Antibody design against a Fis family transcriptional regulator

The target is a Fis family transcriptional regulator from Paraburkholderia, possibly a single domain of it: MLLPLPAATVRALSLESHTALAAVIAGHATAPVVNRLFKTLYLTWFLQQGMGELPETEAFRSAEAALMLCSRCVREGREWRLAEAGRVALCHILALNDHLLACAPAHCHAEATRRLRKLATSRALGASSDLP

The starting antibody Fv, with heavy (HC) and light (LC) chains each numbered sequentially: VH: EVQLQESGPSLVKPSQTLSLTCSVTGDSITRYSWSWIRKFPGNKLEYMGYIYNSEYTYYHPSLKSRISITRDTSKNQHYLQLSSVTTEDTATYYCANFGGSYWGEGTLVTVSA VL: DIVLTQSPATLSVTPGDSVSLSCRASQSIGTLLHWYQQKSHESPRLLIKYASILLSGIPSRFSGSGSGTDFTLSINSVETEDFGMYFCQQISGDLRTFGGGTKLEIK

All structures and changes in binding described here come from computation, not measurement.

Problem: Round 1 makes the swap HC Tyr102Asp in CDR-H3. What happens?

Solution: The modelled interface deteriorates. HC Tyr102 rests against target Leu54, whereas the aspartate variant cannot be placed with confidence. A short, charged side chain is probably a poor partner for leucine. The starting antibody remains the working design.

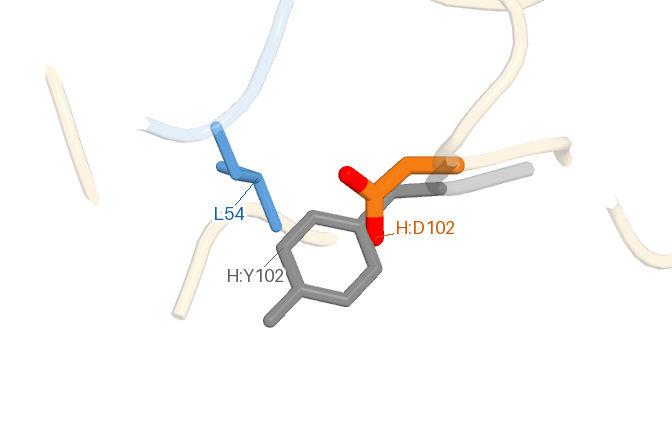
HC Tyr102Asp and target Leu54, with the old side chain in gray, the new one in orange and the target in blue. The close-ups each come from a single predicted structure, whose polar contacts are dashed; the text goes by what most predictions agree on, which may be fewer bonds.

Problem: How does HC Gly100Glu, in the same loop, fare in round 2?

Solution: It comes out behind in the prediction and is dropped. The glycine only grazes target Gly52, and the variant has no reliable pose. The loop may need glycine's flexibility, or the added charge may be unwelcome near target Glu53 and Glu56.

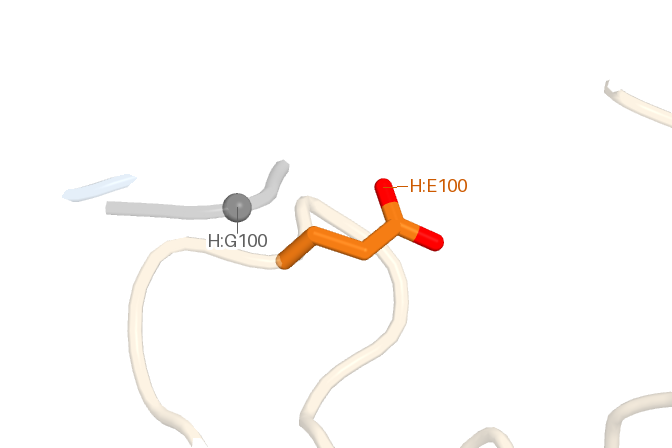
HC Gly100Glu, with no target residue close enough to be drawn.

Problem: Round 3 combines swaps in CDR-H1 and CDR-H3, HC Ser33His/Tyr102Met. What is the effect?

Solution: The pair is predicted to be highly damaging and is discarded. HC Ser33 hydrogen-bonds to the backbone of target Gly50, and HC Tyr102 covers target Leu54. The variant's placement is uncertain. Methionine could plausibly suit leucine, so crowding by histidine is a suspect, but neither swap is tested alone.

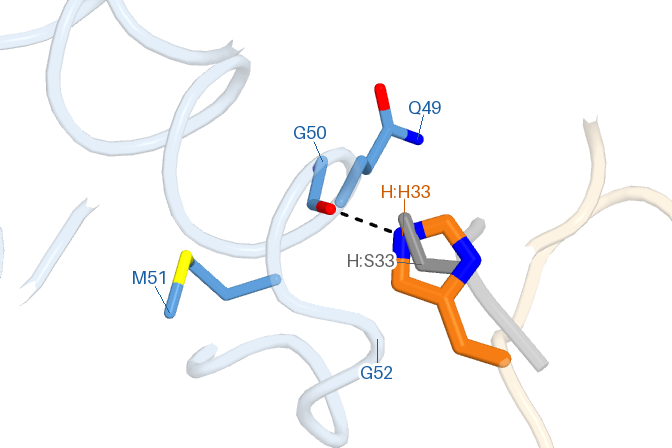
HC Ser33His with target Gln49, Gly50, Met51 and Gly52.

Problem: What does HC Phe98Asn/Tyr102Leu, both in CDR-H3, do in round 4?

Solution: The modelled interface improves, and this becomes the working design. HC Leu102 keeps the nonpolar contact with target Leu54, while HC Asn98 only brushes target Met51 and Gly52, giving up phenylalanine's packing on Met51. Elsewhere, LC Thr31 gains a hydrogen bond to target His99. HC Thr30 loses its backbone hydrogen bond to target Arg115, HC Ser54 leaves target Glu111, and HC Arg31 approaches the like-charged Arg115. With such mixed changes, neither swap can take the credit alone.

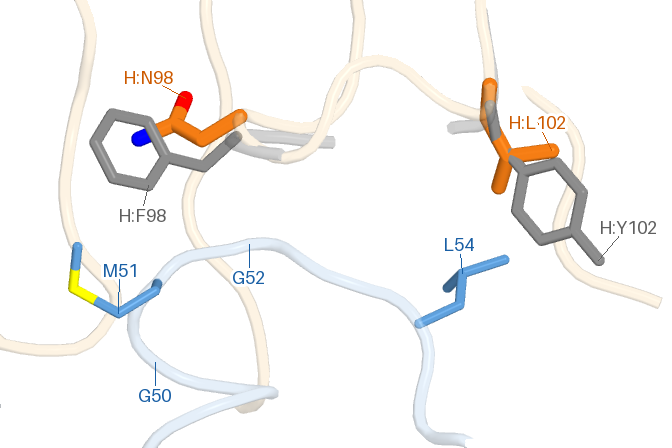
HC Phe98Asn/Tyr102Leu with target Gly50, Met51, Gly52 and Leu54.

Problem: Round 5 tries HC Ser101Ala in CDR-H3. Which way does the prediction move?

Solution: The variant is predicted to bind more weakly, so serine stays. Alanine packs against target Leu54, which serine hardly reaches, and HC Arg31 moves away from target Arg115. However, HC Tyr32 loses its contacts with target Gln49 and Pro55. That loss may outweigh the local gain.

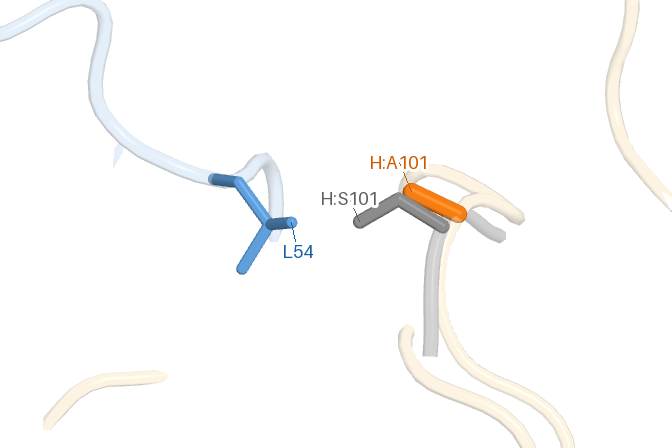
HC Ser101Ala with target Leu54.

Problem: What follows from HC Ser33Leu/Asn53Asp, in CDR-H1 and CDR-H2, in round 6?

Solution: The modelled interface deteriorates sharply, and both swaps are set aside. HC Ser33 bonds to the backbone of target Gly50, and HC Asn53 lies at the fringe of target Gly50 and Arg115. No dependable pose emerges for the variant. As in round 3, position 33 may lack room for a larger side chain, although the aspartate could also be responsible.

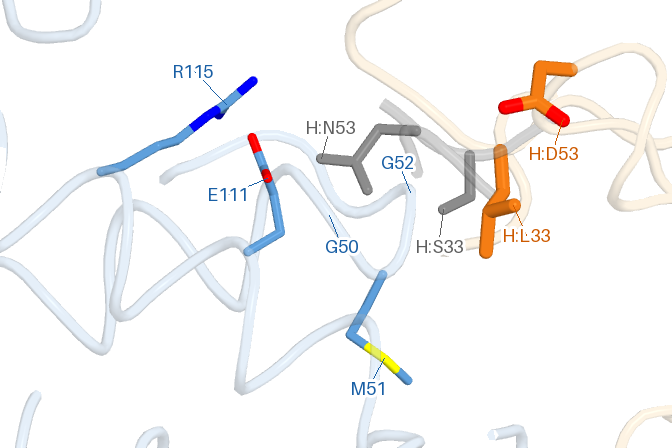
HC Ser33Leu/Asn53Asp with target Gly50, Met51, Gly52, Glu111 and Arg115.

Problem: Round 7 pairs HC Asn53Phe with LC Asp94Ile in CDR-L3. How does it compare?

Solution: It comes out behind the working design in the prediction and is not kept. HC Phe53 packs against target Gly50, Cys108 and Glu111, where asparagine makes little contact. LC Ile94 meets target Leu2 just as aspartate does, and HC Tyr56 picks up target Met1. These added contacts do not explain the setback.

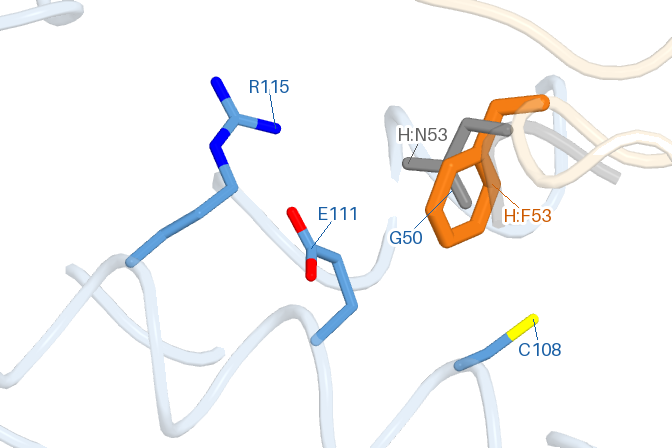
HC Asn53Phe with target Gly50, Cys108, Glu111 and Arg115.

Problem: In round 8, what is the result of HC Tyr52Leu in CDR-H2?

Solution: Binding is predicted to be much weaker, and tyrosine is retained. Its ring lies against target Leu2, Pro105, His107 and Cys108, while the leucine variant finds no convincing pose. A shorter, branched side chain probably cannot span this patch as a flat ring does.

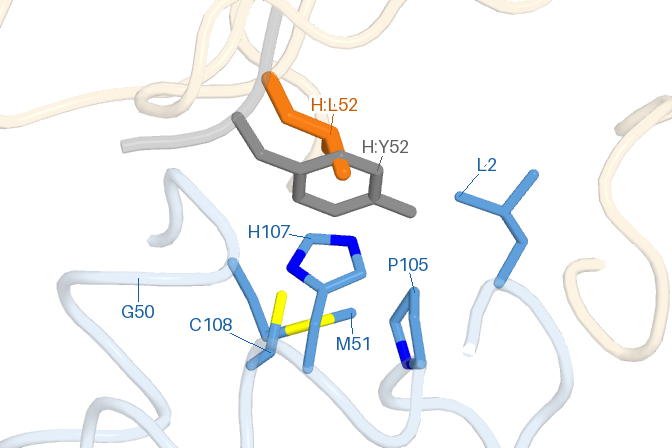
HC Tyr52Leu with target Leu2, Gly50, Met51, Pro105, His107 and Cys108.

Problem: Round 9 makes LC Lys49His/Arg96Tyr, in the framework and CDR-L3. What happens?

Solution: The variant falls far behind in the prediction and is dropped. LC Lys49 forms salt bridges with target Glu53 and Glu56, while LC Arg96 just reaches target Met51. The new pose is unreliable. Histidine is shorter than lysine and mostly uncharged, so lost salt bridges are a likely cause, though the tyrosine's share is unknown.

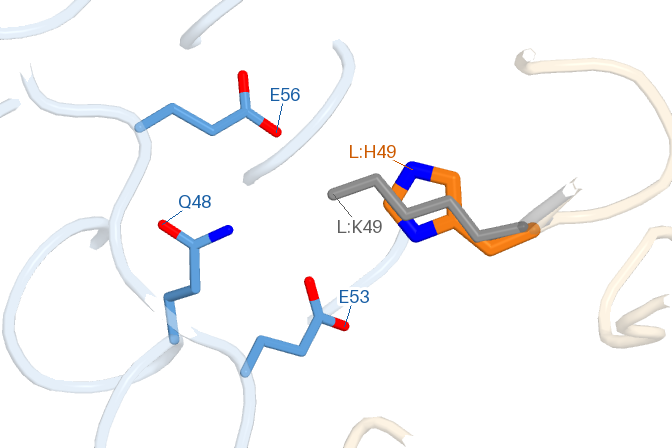
LC Lys49His with target Gln48, Glu53 and Glu56, the variant laid onto the earlier design's pose.

Problem: How does HC Tyr56His/Gly99Pro, in CDR-H2 and CDR-H3, perform in round 10?

Solution: It is predicted to be severely damaging, leaving the working design unchanged. HC Tyr56 contacts target Leu2 and His107, and HC Gly99 shares a backbone-to-backbone hydrogen bond with target Gly52. The variant cannot be positioned reliably. Proline has no backbone NH and restricts loop shape, so it may disrupt that pairing, but its effect cannot be separated from histidine's.

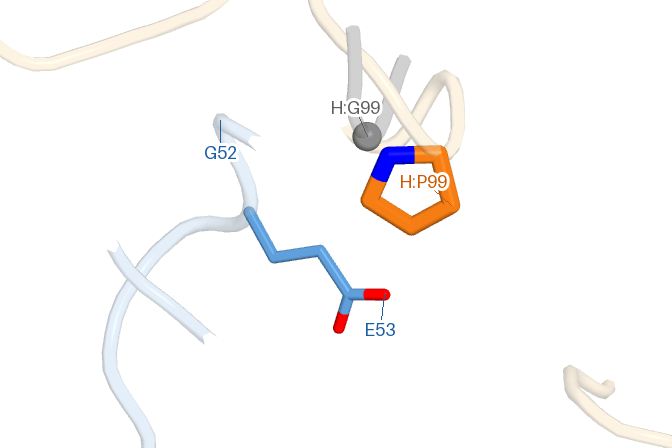
HC Gly99Pro with target Gly52 and Glu53.

Problem: Round 11 combines HC Tyr52Phe with LC Tyr50Ser in CDR-L2. What is the outcome?

Solution: The modelled interface deteriorates badly, and neither swap is kept. LC Tyr50 hydrogen-bonds to target Glu53 and packs against both Glu53 and His99, while HC Tyr52 covers the patch around target His107. The variant's pose is doubtful. Phenylalanine keeps a ring and serine does not, which makes the LC swap the likelier cause without proving it.

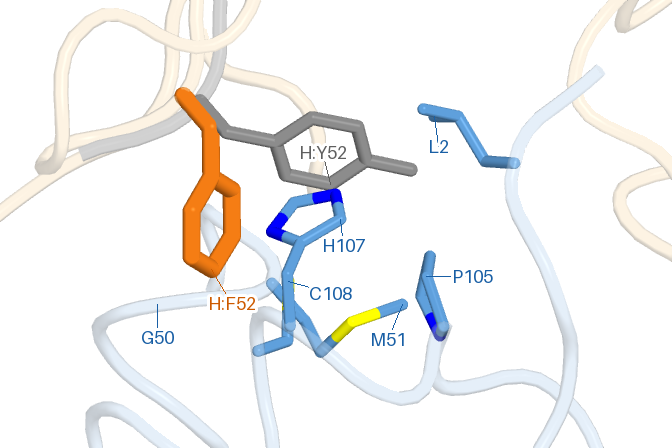
HC Tyr52Phe with target Leu2, Gly50, Met51, Pro105, His107 and Cys108, the variant laid onto the earlier design's pose.

Problem: What does LC Tyr50Gly/Ile91Thr, in CDR-L2 and CDR-L3, do in round 12?

Solution: This variant is predicted to bind far more weakly and is discarded. Glycine removes the whole side chain that engages target Glu53 and His99, whereas LC Ile91 only skims target Cys103. With no trustworthy pose and two swaps, blaming the lost tyrosine remains an inference.

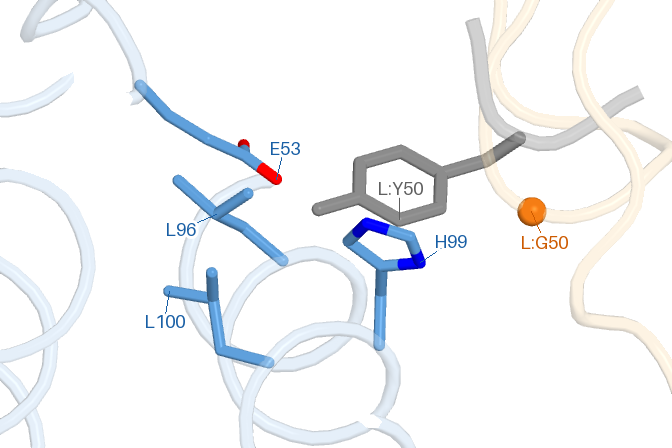
LC Tyr50Gly with target Glu53, Leu96, His99 and Leu100.

Problem: Round 13 tries HC Tyr52Leu/Asn98Tyr. How does the pair fare?

Solution: It comes out behind in the prediction and is not carried forward. The pose shifts, and HC Leu52 keeps no consistent hold on the patch that tyrosine covers. HC Tyr98 packs against target Met51, HC Asn97 reaches target Leu54, and LC Tyr50 and Ile53 meet target Leu96. HC Tyr32 loses target Gln49 and Pro55, and HC Arg31 leaves target Arg115. The setback is smaller than with HC Tyr52Leu alone, so the new ring may partly compensate.

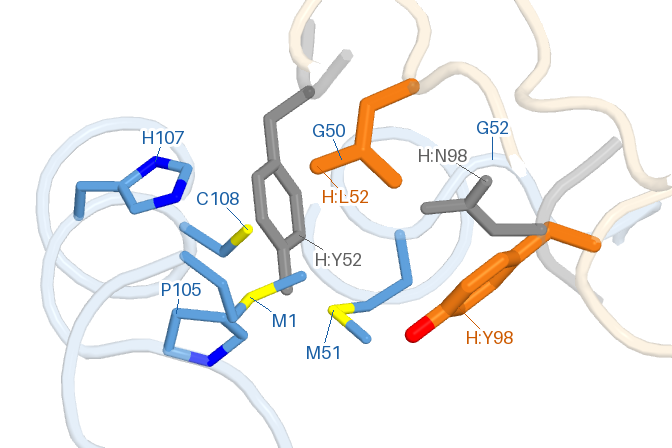
HC Tyr52Leu/Asn98Tyr with target Met1, Gly50, Met51, Gly52, Pro105, His107 and Cys108.

Problem: What is the effect of HC Ser33Ala in round 14?

Solution: The swap is predicted to be advantageous and joins the working design. Alanine gives up serine's hydrogen bond to target Gly50 and sits lightly against target Gln49 through Gly52. That bond is evidently dispensable in the model. Together with the histidine and leucine variants, this suggests that small size matters most here, and a methyl group may be easier to bury than a hydroxyl.

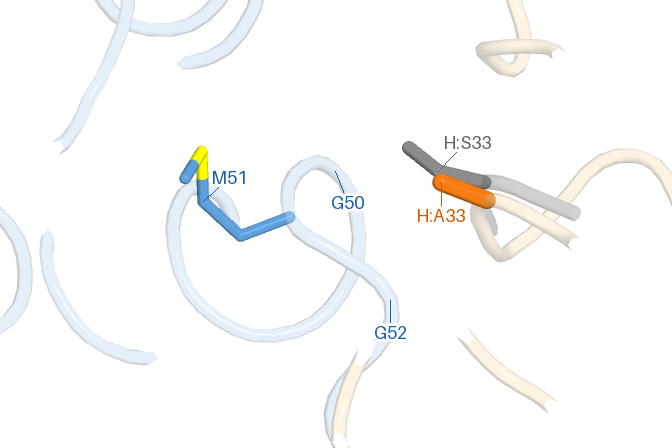
HC Ser33Ala with target Gly50, Met51 and Gly52.

Problem: Round 15 makes LC Tyr50Asn. What does the prediction show?

Solution: The modelled interface deteriorates greatly, so tyrosine stays. The variant has no credible pose. Asparagine can form hydrogen bonds, but probably lacks the reach and flat surface to engage target Glu53 and His99 together. This single swap supports the suspicion raised in rounds 11 and 12.

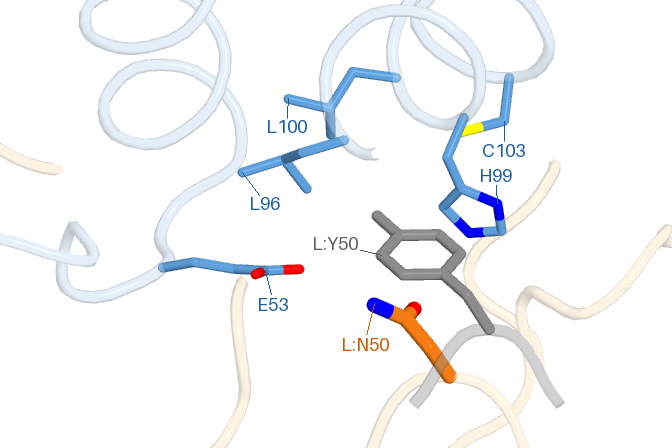
LC Tyr50Asn with target Glu53, Leu96, His99, Leu100 and Cys103.

Problem: How does HC Tyr32Val, in CDR-H1, compare in round 16?

Solution: The variant is predicted to bind more tightly and becomes the working design. Tyrosine contacts target Gln49 and Leu54, whereas valine settles against target Gly52. Next door, HC Arg31 gains a salt bridge to target Glu111 and packs against target Arg115. The smaller side chain may let the loop seat itself more favorably.

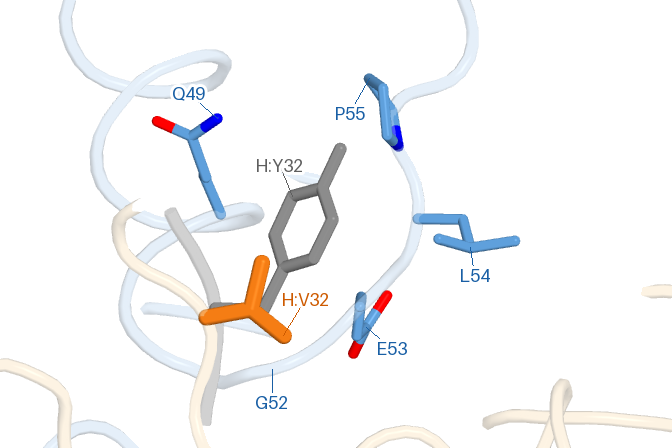
HC Tyr32Val with target Gln49, Gly52, Glu53, Leu54 and Pro55.

Problem: Round 17 makes HC Arg31Trp/Tyr56Val, in CDR-H1 and CDR-H2. What happens?

Solution: The pair comes out ahead in the prediction and is kept. HC Trp31 makes no lasting target contact, so arginine's salt bridge to target Glu111 and packing on target Gln49 and Arg115 disappear, as does its like-charge encounter with Arg115. HC Val56 keeps target His107 but not Leu2, and HC Val32 loses target Gly52. Relief of repulsion may help, but the contacts do not really explain the gain, and neither swap is isolated.

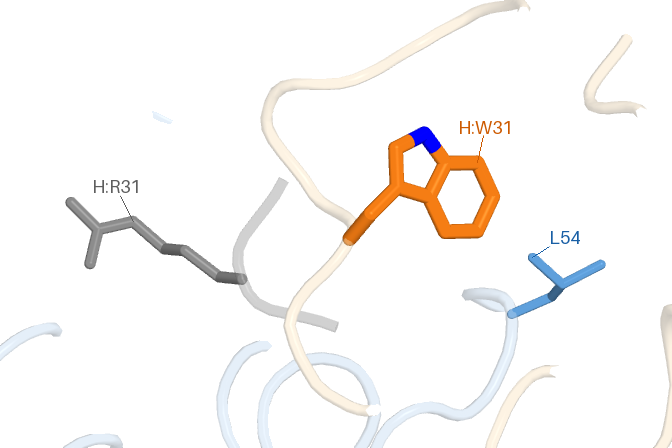
HC Arg31Trp with target Leu54, the old binder laid onto the new pose.

The best design overall is that of round 17, carrying HC Arg31Trp/Tyr32Val/Ser33Ala/Tyr56Val/Phe98Asn/Tyr102Leu and an unchanged LC. It has a confidently modelled interface and is predicted to bind much more tightly than the start.

Its sequence is: VH: EVQLQESGPSLVKPSQTLSLTCSVTGDSITWVAWSWIRKFPGNKLEYMGYIYNSEVTYYHPSLKSRISITRDTSKNQHYLQLSSVTTEDTATYYCANNGGSLWGEGTLVTVSA VL: DIVLTQSPATLSVTPGDSVSLSCRASQSIGTLLHWYQQKSHESPRLLIKYASILLSGIPSRFSGSGSGTDFTLSINSVETEDFGMYFCQQISGDLRTFGGGTKLEIK

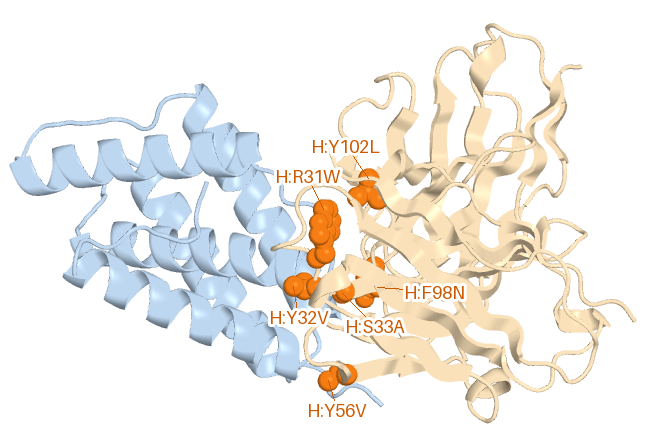
The final complex, with the target in pale blue, the binder in pale orange and side chains that differ from the start as orange spheres.

The predictions favor a binder that grips the target loop from Gly52 to Glu56. HC Asn97 and Gly99 hydrogen-bond to the backbone of target Gly52, a nonpolar side chain such as HC Leu102 meets target Leu54, and a long, positive one, LC Lys49, pairs with target Glu53 and Glu56. Tyrosine is favored at LC 50, between target Glu53 and His99, and at HC 52, against target His107 and Cys108. In supporting roles, LC Thr31 bonds to target His99, LC Leu32 covers target Ala102 and Cys103, HC Val56 meets target His107, and HC Tyr50 and LC Asp94 hold target Leu2.

The predictions also favor alanine at HC 33 and valine over tyrosine at HC 32. They argue against shrinking the tyrosines at LC 50 and HC 52, against acidic residues at HC 100 and 102, and against alanine at HC 101. From paired swaps only, they also caution against bulk at HC 33, proline at HC 99 and loss of the charge at LC 49. Additional contacts alone do not reliably improve the prediction.